# Variants of a minibinder against 6-carboxy-5,6,7,8-tetrahydropterin synthase

The target was a bacterial 6-carboxy-5,6,7,8-tetrahydropterin synthase.

Target sequence: MYQVTREIQFCYGHRLLNYKGKCKNLHGHNGLAVITIESKQLDELGMVTDFSNIKAVVSQWIDDNLDHRMILSQEDPLLPVLKSAGEPVFVMNVNPTAESIAKLIFDFVDGAGFPVTKVTLWETASCFATYSKV

Starting binder sequence: SADADFIRRLAGLMPIVRQIAADHEAGRPSDPALVAGLSPADKDALYAVLDNQLWMWDQYRKRKQ

Backbone model:
């Protein structure tokens, strides 16, 4: 089994509903998405799939959907205020925790047809969450 | 609640937030008249959002350089 990893940096703002600490307020992170794909086979160039293509596809999706955006739950009462003002937001059907954002990225990469097995989102140098298929 | 008060104040302040953020993105100085008449509570709500917006733009610009 061959394994390769791509790292993609982005920034985002978010807040968590029903949280009693400082995460209840809007705040930002320099996020690092660490994406792992696996394959039993190599291509003609000795590489796992078109590895440069996964970075371009995933980076573009992150740039279009998450980077420089507020990530909010669909239940967040702040959402209509920001949307009506024209603020760029990304809406989730769950609280936008590091865990749920890691799964969101995983689900995109999986749905794009890449053999993703793990996504880790670092919110800080010491704080991360991982979503794995198995 | 405090969250409901924040949201209500912010709903009226978003045009000012957007103008200041747009000026920052363009490298233009902010017009101080935009905030001059705001109450302390309105300023608190405005800067709670605006500080995050300006921070995100600065991070975005650093990565594009």
């Amino acid at each position: 089994m061959y394994q390769v990893t791509r790292e993609i940096q982005f920034c985002y703002g978010h807040r968590l509903l029903n949280y009693k600490g400082k995460c209840k307020n809007l705040h930002g992170h320099n996020g690092l998405a660490v994406i792992t794909i696996e394959s039993k086979q190599l291509d003609e160039l000795g590489m796992v799939t078109d590895f440069s293509n996964i970075k371009a596809v995933v980076s573009q999706w992150i740039d279009d959907n998450l980077d420089h955006r507020m990530i909010l739950s669909q239940e967040d009462p702040l959402l209509p205020v920001l949307k009506s003002a024209g603020e760029p937001v990304f809406v989730m059907n769950v609280n936008p925790t590091a865990e749920s954002i890691a799964k969101l990225i995983f689900d995109f990469v999986d749905g794009a047809g890449f053999p993703v097995t793990k996504v880790t989102l670092w919110e800080t140098a010491s704080c991360f969450a991982t979503y794995s298929k198995v | 609640s405090a969250d409901a008060d924040f949201i209500r104040r912010l709903a009226g302040l978003m045009p000012i937030v957007r103008q200041i953020a747009a000026d920052h993105e363009a490298g233009r100085p902010s017009d101080p008249a935009l905030v001059a008449g705001l109450s302390p509570a309105d300023k608190d709500a405005l800067y709670a959002v605006l500080d995050n917006q300006l921070w995100m733009w600065d991070q975005y610009r650093k990565r594009k350089q």

All structures and binding outcomes here were computed predictions, and none was measured experimentally.

1. The mutation A11->L scored far below the starting design, which served as the first reference. In the binder's first helix, A11 had rested against target V81, but with leucine no reliable binding arrangement emerged. The branched side chain may have fitted poorly there, although the contacts did not establish a cause.

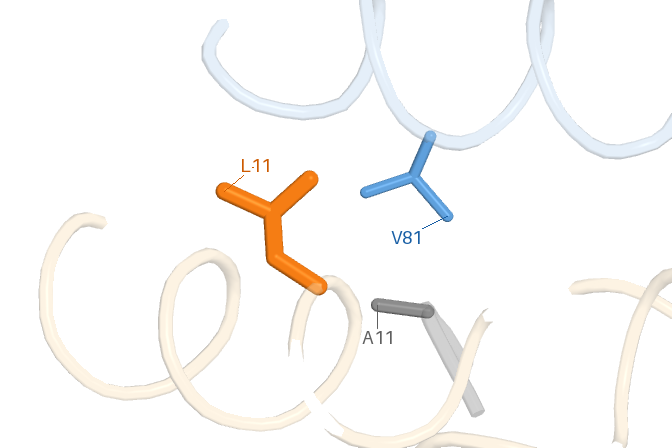
Binder mutation A11->L beside target V81, with the old side chain in gray, the new one in orange and target residues in blue. Here and below, any dashes link polar atoms that lie close in one sampled model; the text goes by what most predictions agree on, which may be fewer bonds.

2. Together, M14->R and W55->T were predicted to be very harmful. Binder M14 had lain against target L82, A85 and E87, while W55, in the second helix, had covered target C11, G28, H29 and N30. The variant could not be placed with confidence. Adding charge at a partly nonpolar patch or removing a broad ring could each have been responsible.

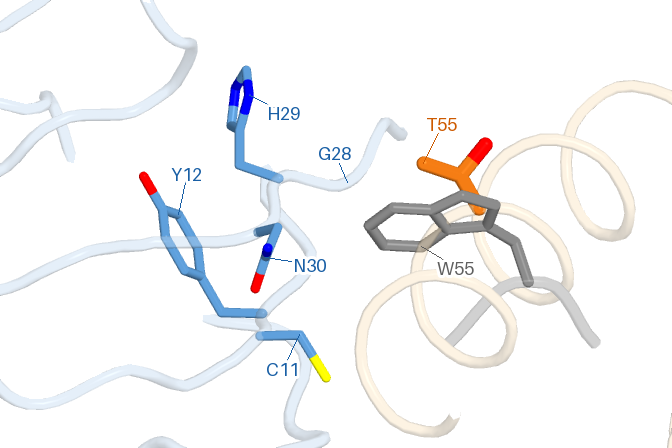
Binder mutation W55->T with target C11, Y12, G28, H29 and N30.

3. The pair A11->Y and N52->V scored above the reference and replaced it. Y11 kept the contact with target V81, so bulk alone was unlikely to explain the leucine result, though binder L10 lost its own contact there. V52 gave up asparagine's hydrogen bond to the target G28 backbone, retained target M70 and added L26 and H27. Valine plausibly suited this largely nonpolar site, but neither mutation was tested alone.

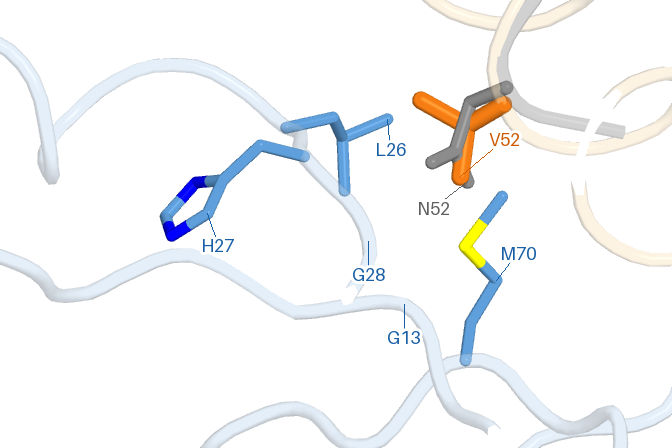
Binder mutation N52->V among target G13, L26, H27, G28 and M70.

4. V49->Y was predicted to be helpful and was carried forward. In the second helix, valine had only grazed target L26, M70 and L82. Tyrosine packed against these and target E87, to which it also hydrogen-bonded. Its ring appeared to fill a nonpolar gap while bringing a hydroxyl to the acidic edge. Binder L10 regained target V81, and binder M14 took up packing on E87 as binder Q53 lost it.

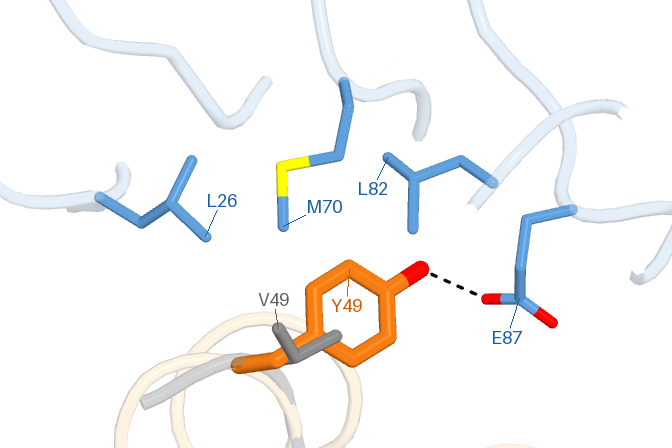
Binder mutation V49->Y with target L26, M70, L82 and E87.

5. A variant combining I7->M and W55->Y scored far below the reference and had no dependable pose. Binder I7, in the first helix, had contacted target P77 and L78, and W55 had spanned target C11 and G28 to N30. Methionine is more flexible than isoleucine and tyrosine has a smaller ring than tryptophan, so either patch might have lost its fit.

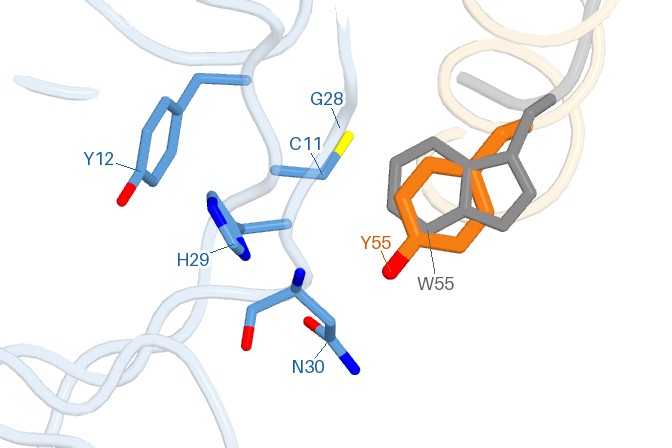
Binder mutation W55->Y beside target C11, Y12, G28, H29 and N30.

6. On its own, I7->Y was predicted to be very harmful. Isoleucine's packing on target P77 and L78 gave way to an uncertain placement of the whole binder. This suggested that the patch suited a compact aliphatic side chain better than a long aromatic one with a polar tip.

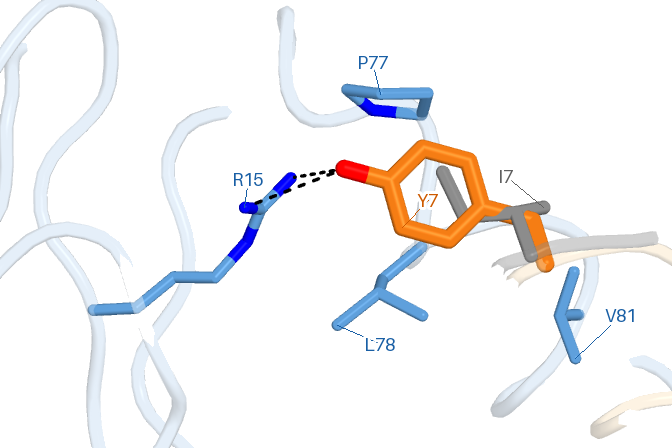
Binder mutation I7->Y near target R15, P77, L78 and V81.

7. With M14->Y, the design fell far below the reference. Methionine had fitted against target V81, A85 and E87, whereas tyrosine yielded no trustworthy complex. A flexible chain could probably follow this surface in a way that a rigid ring could not.

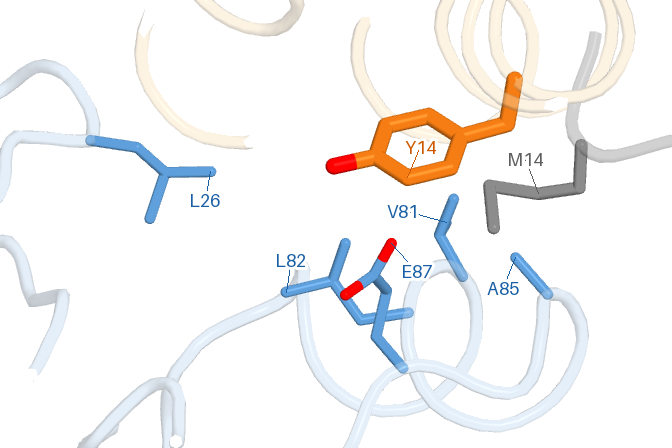
Binder mutation M14->Y with target L26, V81, L82, A85 and E87.

8. R18->H scored above the reference and was retained. This first-helix arginine had formed a salt bridge with target E87. Histidine hydrogen-bonded to E87 instead, and both packed on target A85 and bonded to its backbone, a closer fit that may have offset the lost charge pair. Elsewhere, binder F6 reached target L78 and binder K64 paired with target D63. Binder L10 and M14 left target V81, and binder Q53 lost its hydrogen bond to E87.

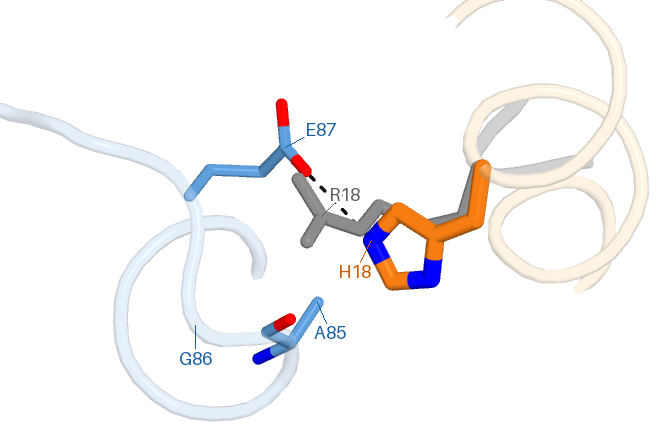
Binder mutation R18->H beside target A85, G86 and E87.

9. The mutation Y49->T was predicted to be very harmful, leaving the binder without a well-defined position. Threonine kept a hydroxyl but presumably lacked the reach to cover target L26, M70 and L82 or to bond with E87. This agreed with the earlier advantage of tyrosine over the similarly short valine.

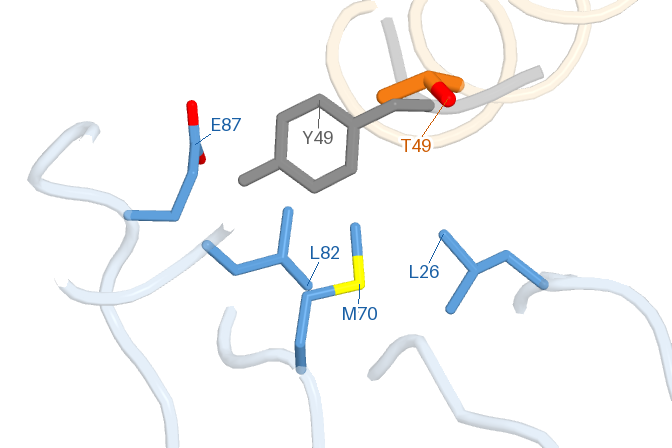
Binder mutation Y49->T among target L26, M70, L82 and E87.

10. Combining I7->H with V52->N put the variant far below the reference, with no convincing pose. Both mutations made nonpolar contacts more polar, at target P77 and L78 for position 7 and at target L26, H27 and M70 for position 52. Asparagine had been accommodated in the starting design, which cast suspicion on histidine without isolating it.

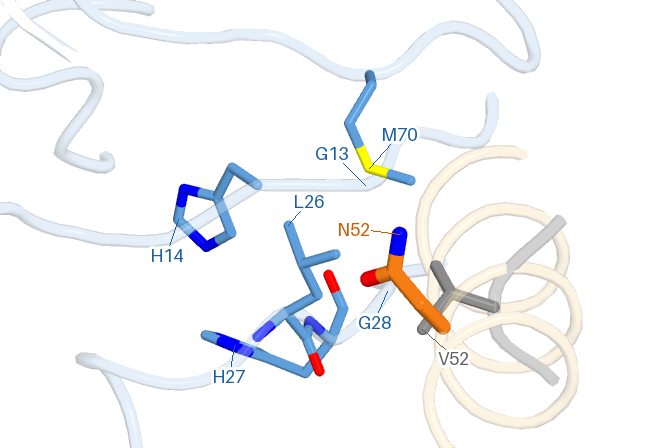
Binder mutation V52->N, laid onto the reference's pose, with target G13, H14, L26, H27, G28 and M70.

11. W55->L scored far below the reference. Leucine still touched target G28 and H29 but no longer reached C11 or N30, suggesting that hydrophobicity could not substitute for the breadth of the indole ring. Binder F6, M56 and K64 also lost their respective contacts with target L78, R69 and D63.

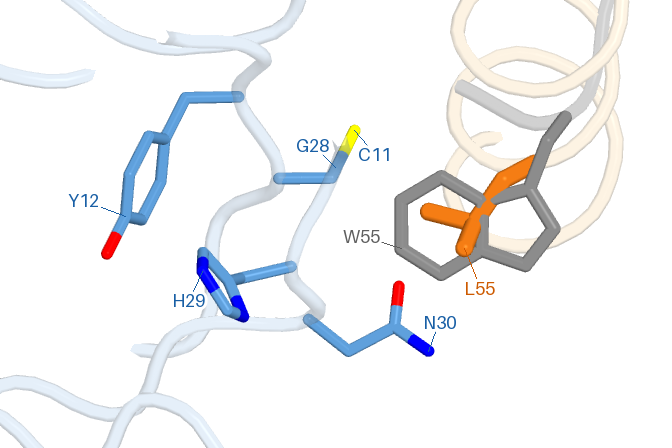
Binder mutation W55->L with target C11, Y12, G28, H29 and N30.

12. The double mutation M14->V and V52->A was predicted to be very harmful. Binder M14 had packed on target A85 and E87, and V52 on target L26, H27 and M70. Shortening both may have left gaps under the two helices, but the modelled complex was too uncertain to show this or to separate their effects.

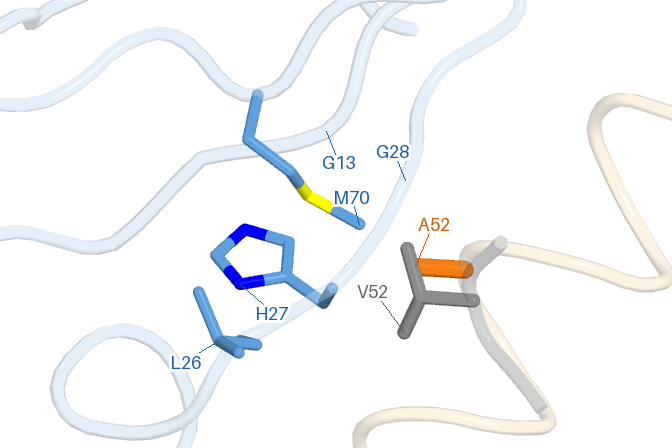
Binder mutation V52->A near target G13, L26, H27, G28 and M70.

13. Y49->H together with R63->Y scored far below the reference and gave no reliable placement. Histidine offered less nonpolar surface than tyrosine to target L26, M70 and L82. Near the end of the second helix, R63 had packed on target Q9 and F10 and made a salt bridge with D67, which neutral tyrosine could not reproduce. Either loss might have mattered.

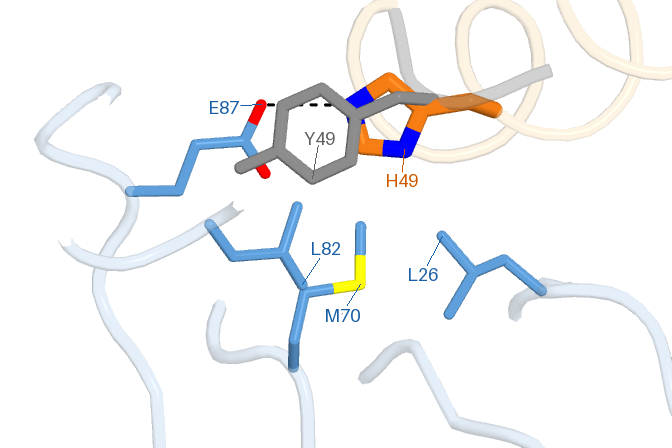
Binder mutation Y49->H beside target L26, M70, L82 and E87.

14. Q59->N was predicted to be very harmful. From the second helix, glutamine had packed on target C11 and N30 and hydrogen-bonded to N30, whereas asparagine only brushed them. Since the amide was preserved and the chain was just a methylene shorter, reach seemed to be the deciding property.

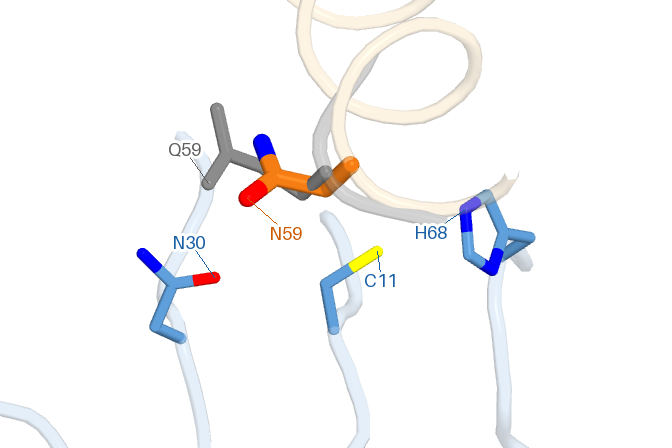
Binder mutation Q59->N with target C11, N30 and H68.

15. The R63->L variant scored below the reference. Leucine made no lasting contact with the target, giving up both the salt bridge to D67 and the packing on Q9 and F10. This site apparently favored a long, positively charged side chain, although the penalty was milder than that for shortening binder Q59.

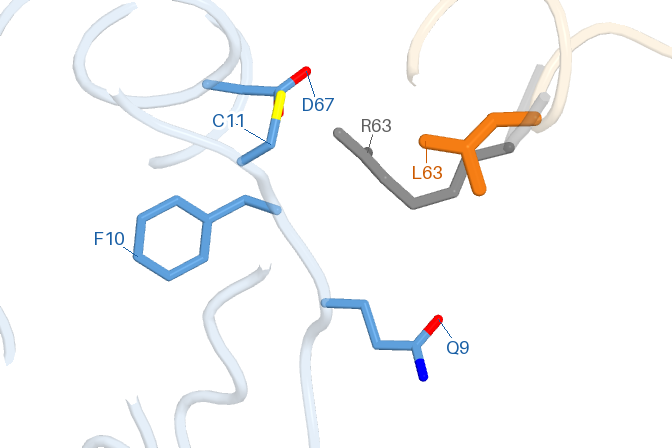
Binder mutation R63->L near target Q9, F10, C11 and D67.

16. Introduced together, F6->W and V52->L were predicted to be very harmful, and the binder's placement became uncertain. F6, in the first helix, had leaned on target L78, and V52 on target L26, H27 and M70. Both replacements remained hydrophobic but were larger, so crowding at either site was a possible cause.

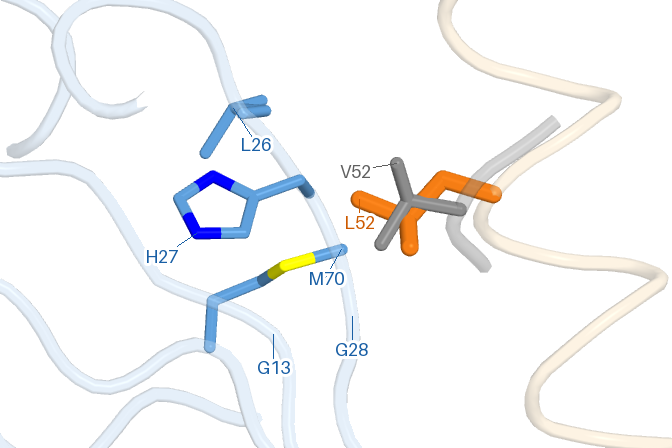
Binder mutation V52->L among target G13, L26, H27, G28 and M70.

17. H18->I scored below the reference. Isoleucine only skimmed target A85 and E87 and could not replace histidine's hydrogen bonds, which pointed to a need for a polar donor. Binder M14 regained target V81 and binder Q53 again bonded to E87. However, binder F6 and Q59 lost packing on target L78 and N30, respectively, and the salt bridge from binder K64 to target D63 disappeared.

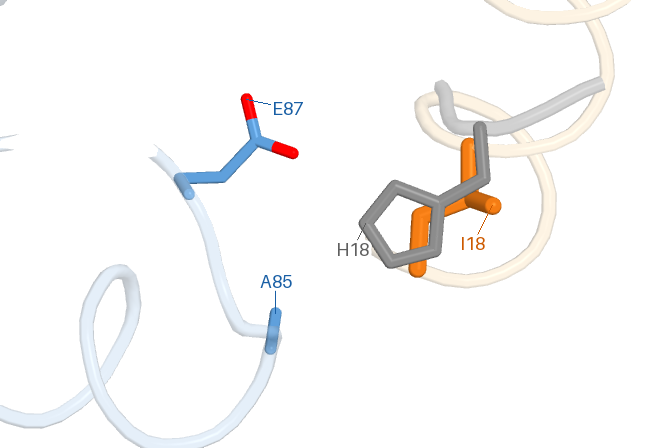
Binder mutation H18->I beside target A85 and E87.

18. Tested alone, W55->T was predicted to be very harmful. Like leucine, threonine kept target G28 and H29 but lost C11 and N30. Binder Q59 also lost its hydrogen bond to N30, suggesting that tryptophan helped to position its neighbors. Binder M56 and K64 parted from target R69 and D63, while binder Q53 regained its bond to target E87.

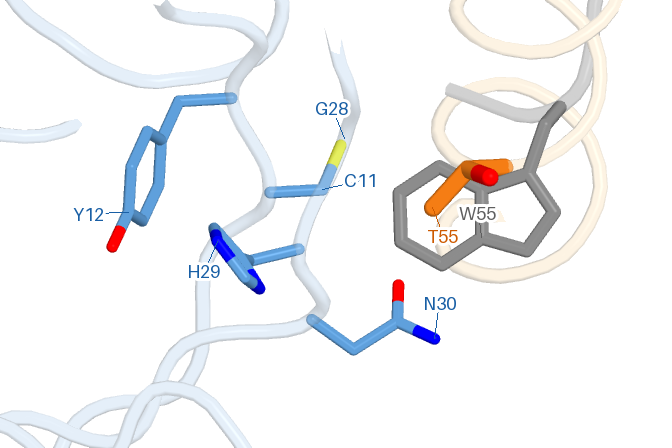
Binder mutation W55->T near target C11, Y12, G28, H29 and N30.

19. The combination of H18->R and Q53->R scored above the reference and was kept. R18 hydrogen-bonded to the backbone of target A85 and G86, packed on G86 and E87, and formed a salt bridge with E87. In the second helix, R53 exchanged glutamine's contact with target M70 for its own salt bridge to E87 and packing on P88. Binder M14 shifted from target E87 to V81, binder W57 gained target H68, and binder M56 lost target C11. Because arginine at 18 had earlier scored below histidine, the benefit plausibly came from R53 or from the pairing, but no variant separated them.

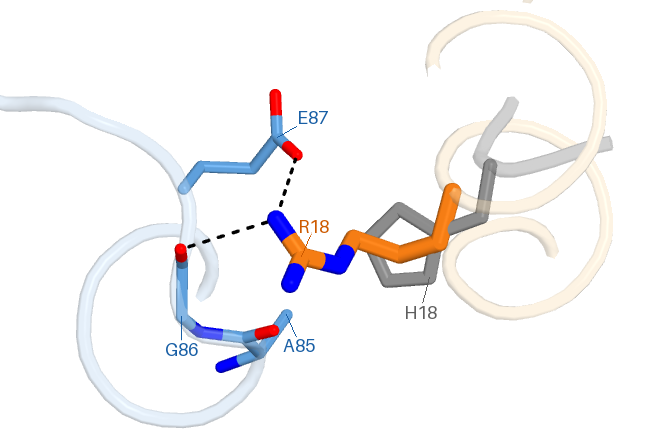
Binder mutation H18->R with target A85, G86 and E87.

This last variant was the best overall, scoring far above the start with a confidently predicted interface. It carried A11->Y, V49->Y, N52->V and Q53->R, and position 18 had returned to arginine.

Final binder sequence: SADADFIRRLYGLMPIVRQIAADHEAGRPSDPALVAGLSPADKDALYAYLDVRLWMWDQYRKRKQ

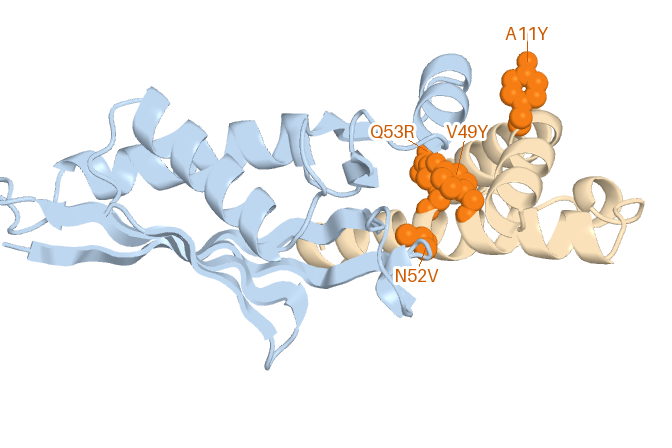
The whole final complex, with the target in pale blue, the binder in pale orange and side chains that differ from the start as orange spheres.

The predictions favored a binder whose second helix presented a broad tryptophan at 55 to target C11 and G28 to N30, with a glutamine at 59 long enough to bond to N30. They also favored tyrosine at 49, linking the target's nonpolar L26, M70 and L82 to its acidic E87, and arginine at 63 opposite target D67. Valine was preferred at 52, though only on the evidence of paired mutations. Binder M56 and Y60 packed around target H68, and binder D3 paired with target R15, but these were never varied.

On the first helix, the predictions favored compact isoleucine at 7, flexible methionine at 14 and a hydrogen-bond donor at 18. The best arrangement approached target E87 with arginines from both 18 and 53. The changes to avoid were smaller side chains at 49, 55 or 59, tyrosine at 7 or 14, leucine at 11, and aliphatic replacements for the polar contacts at 18 and 63.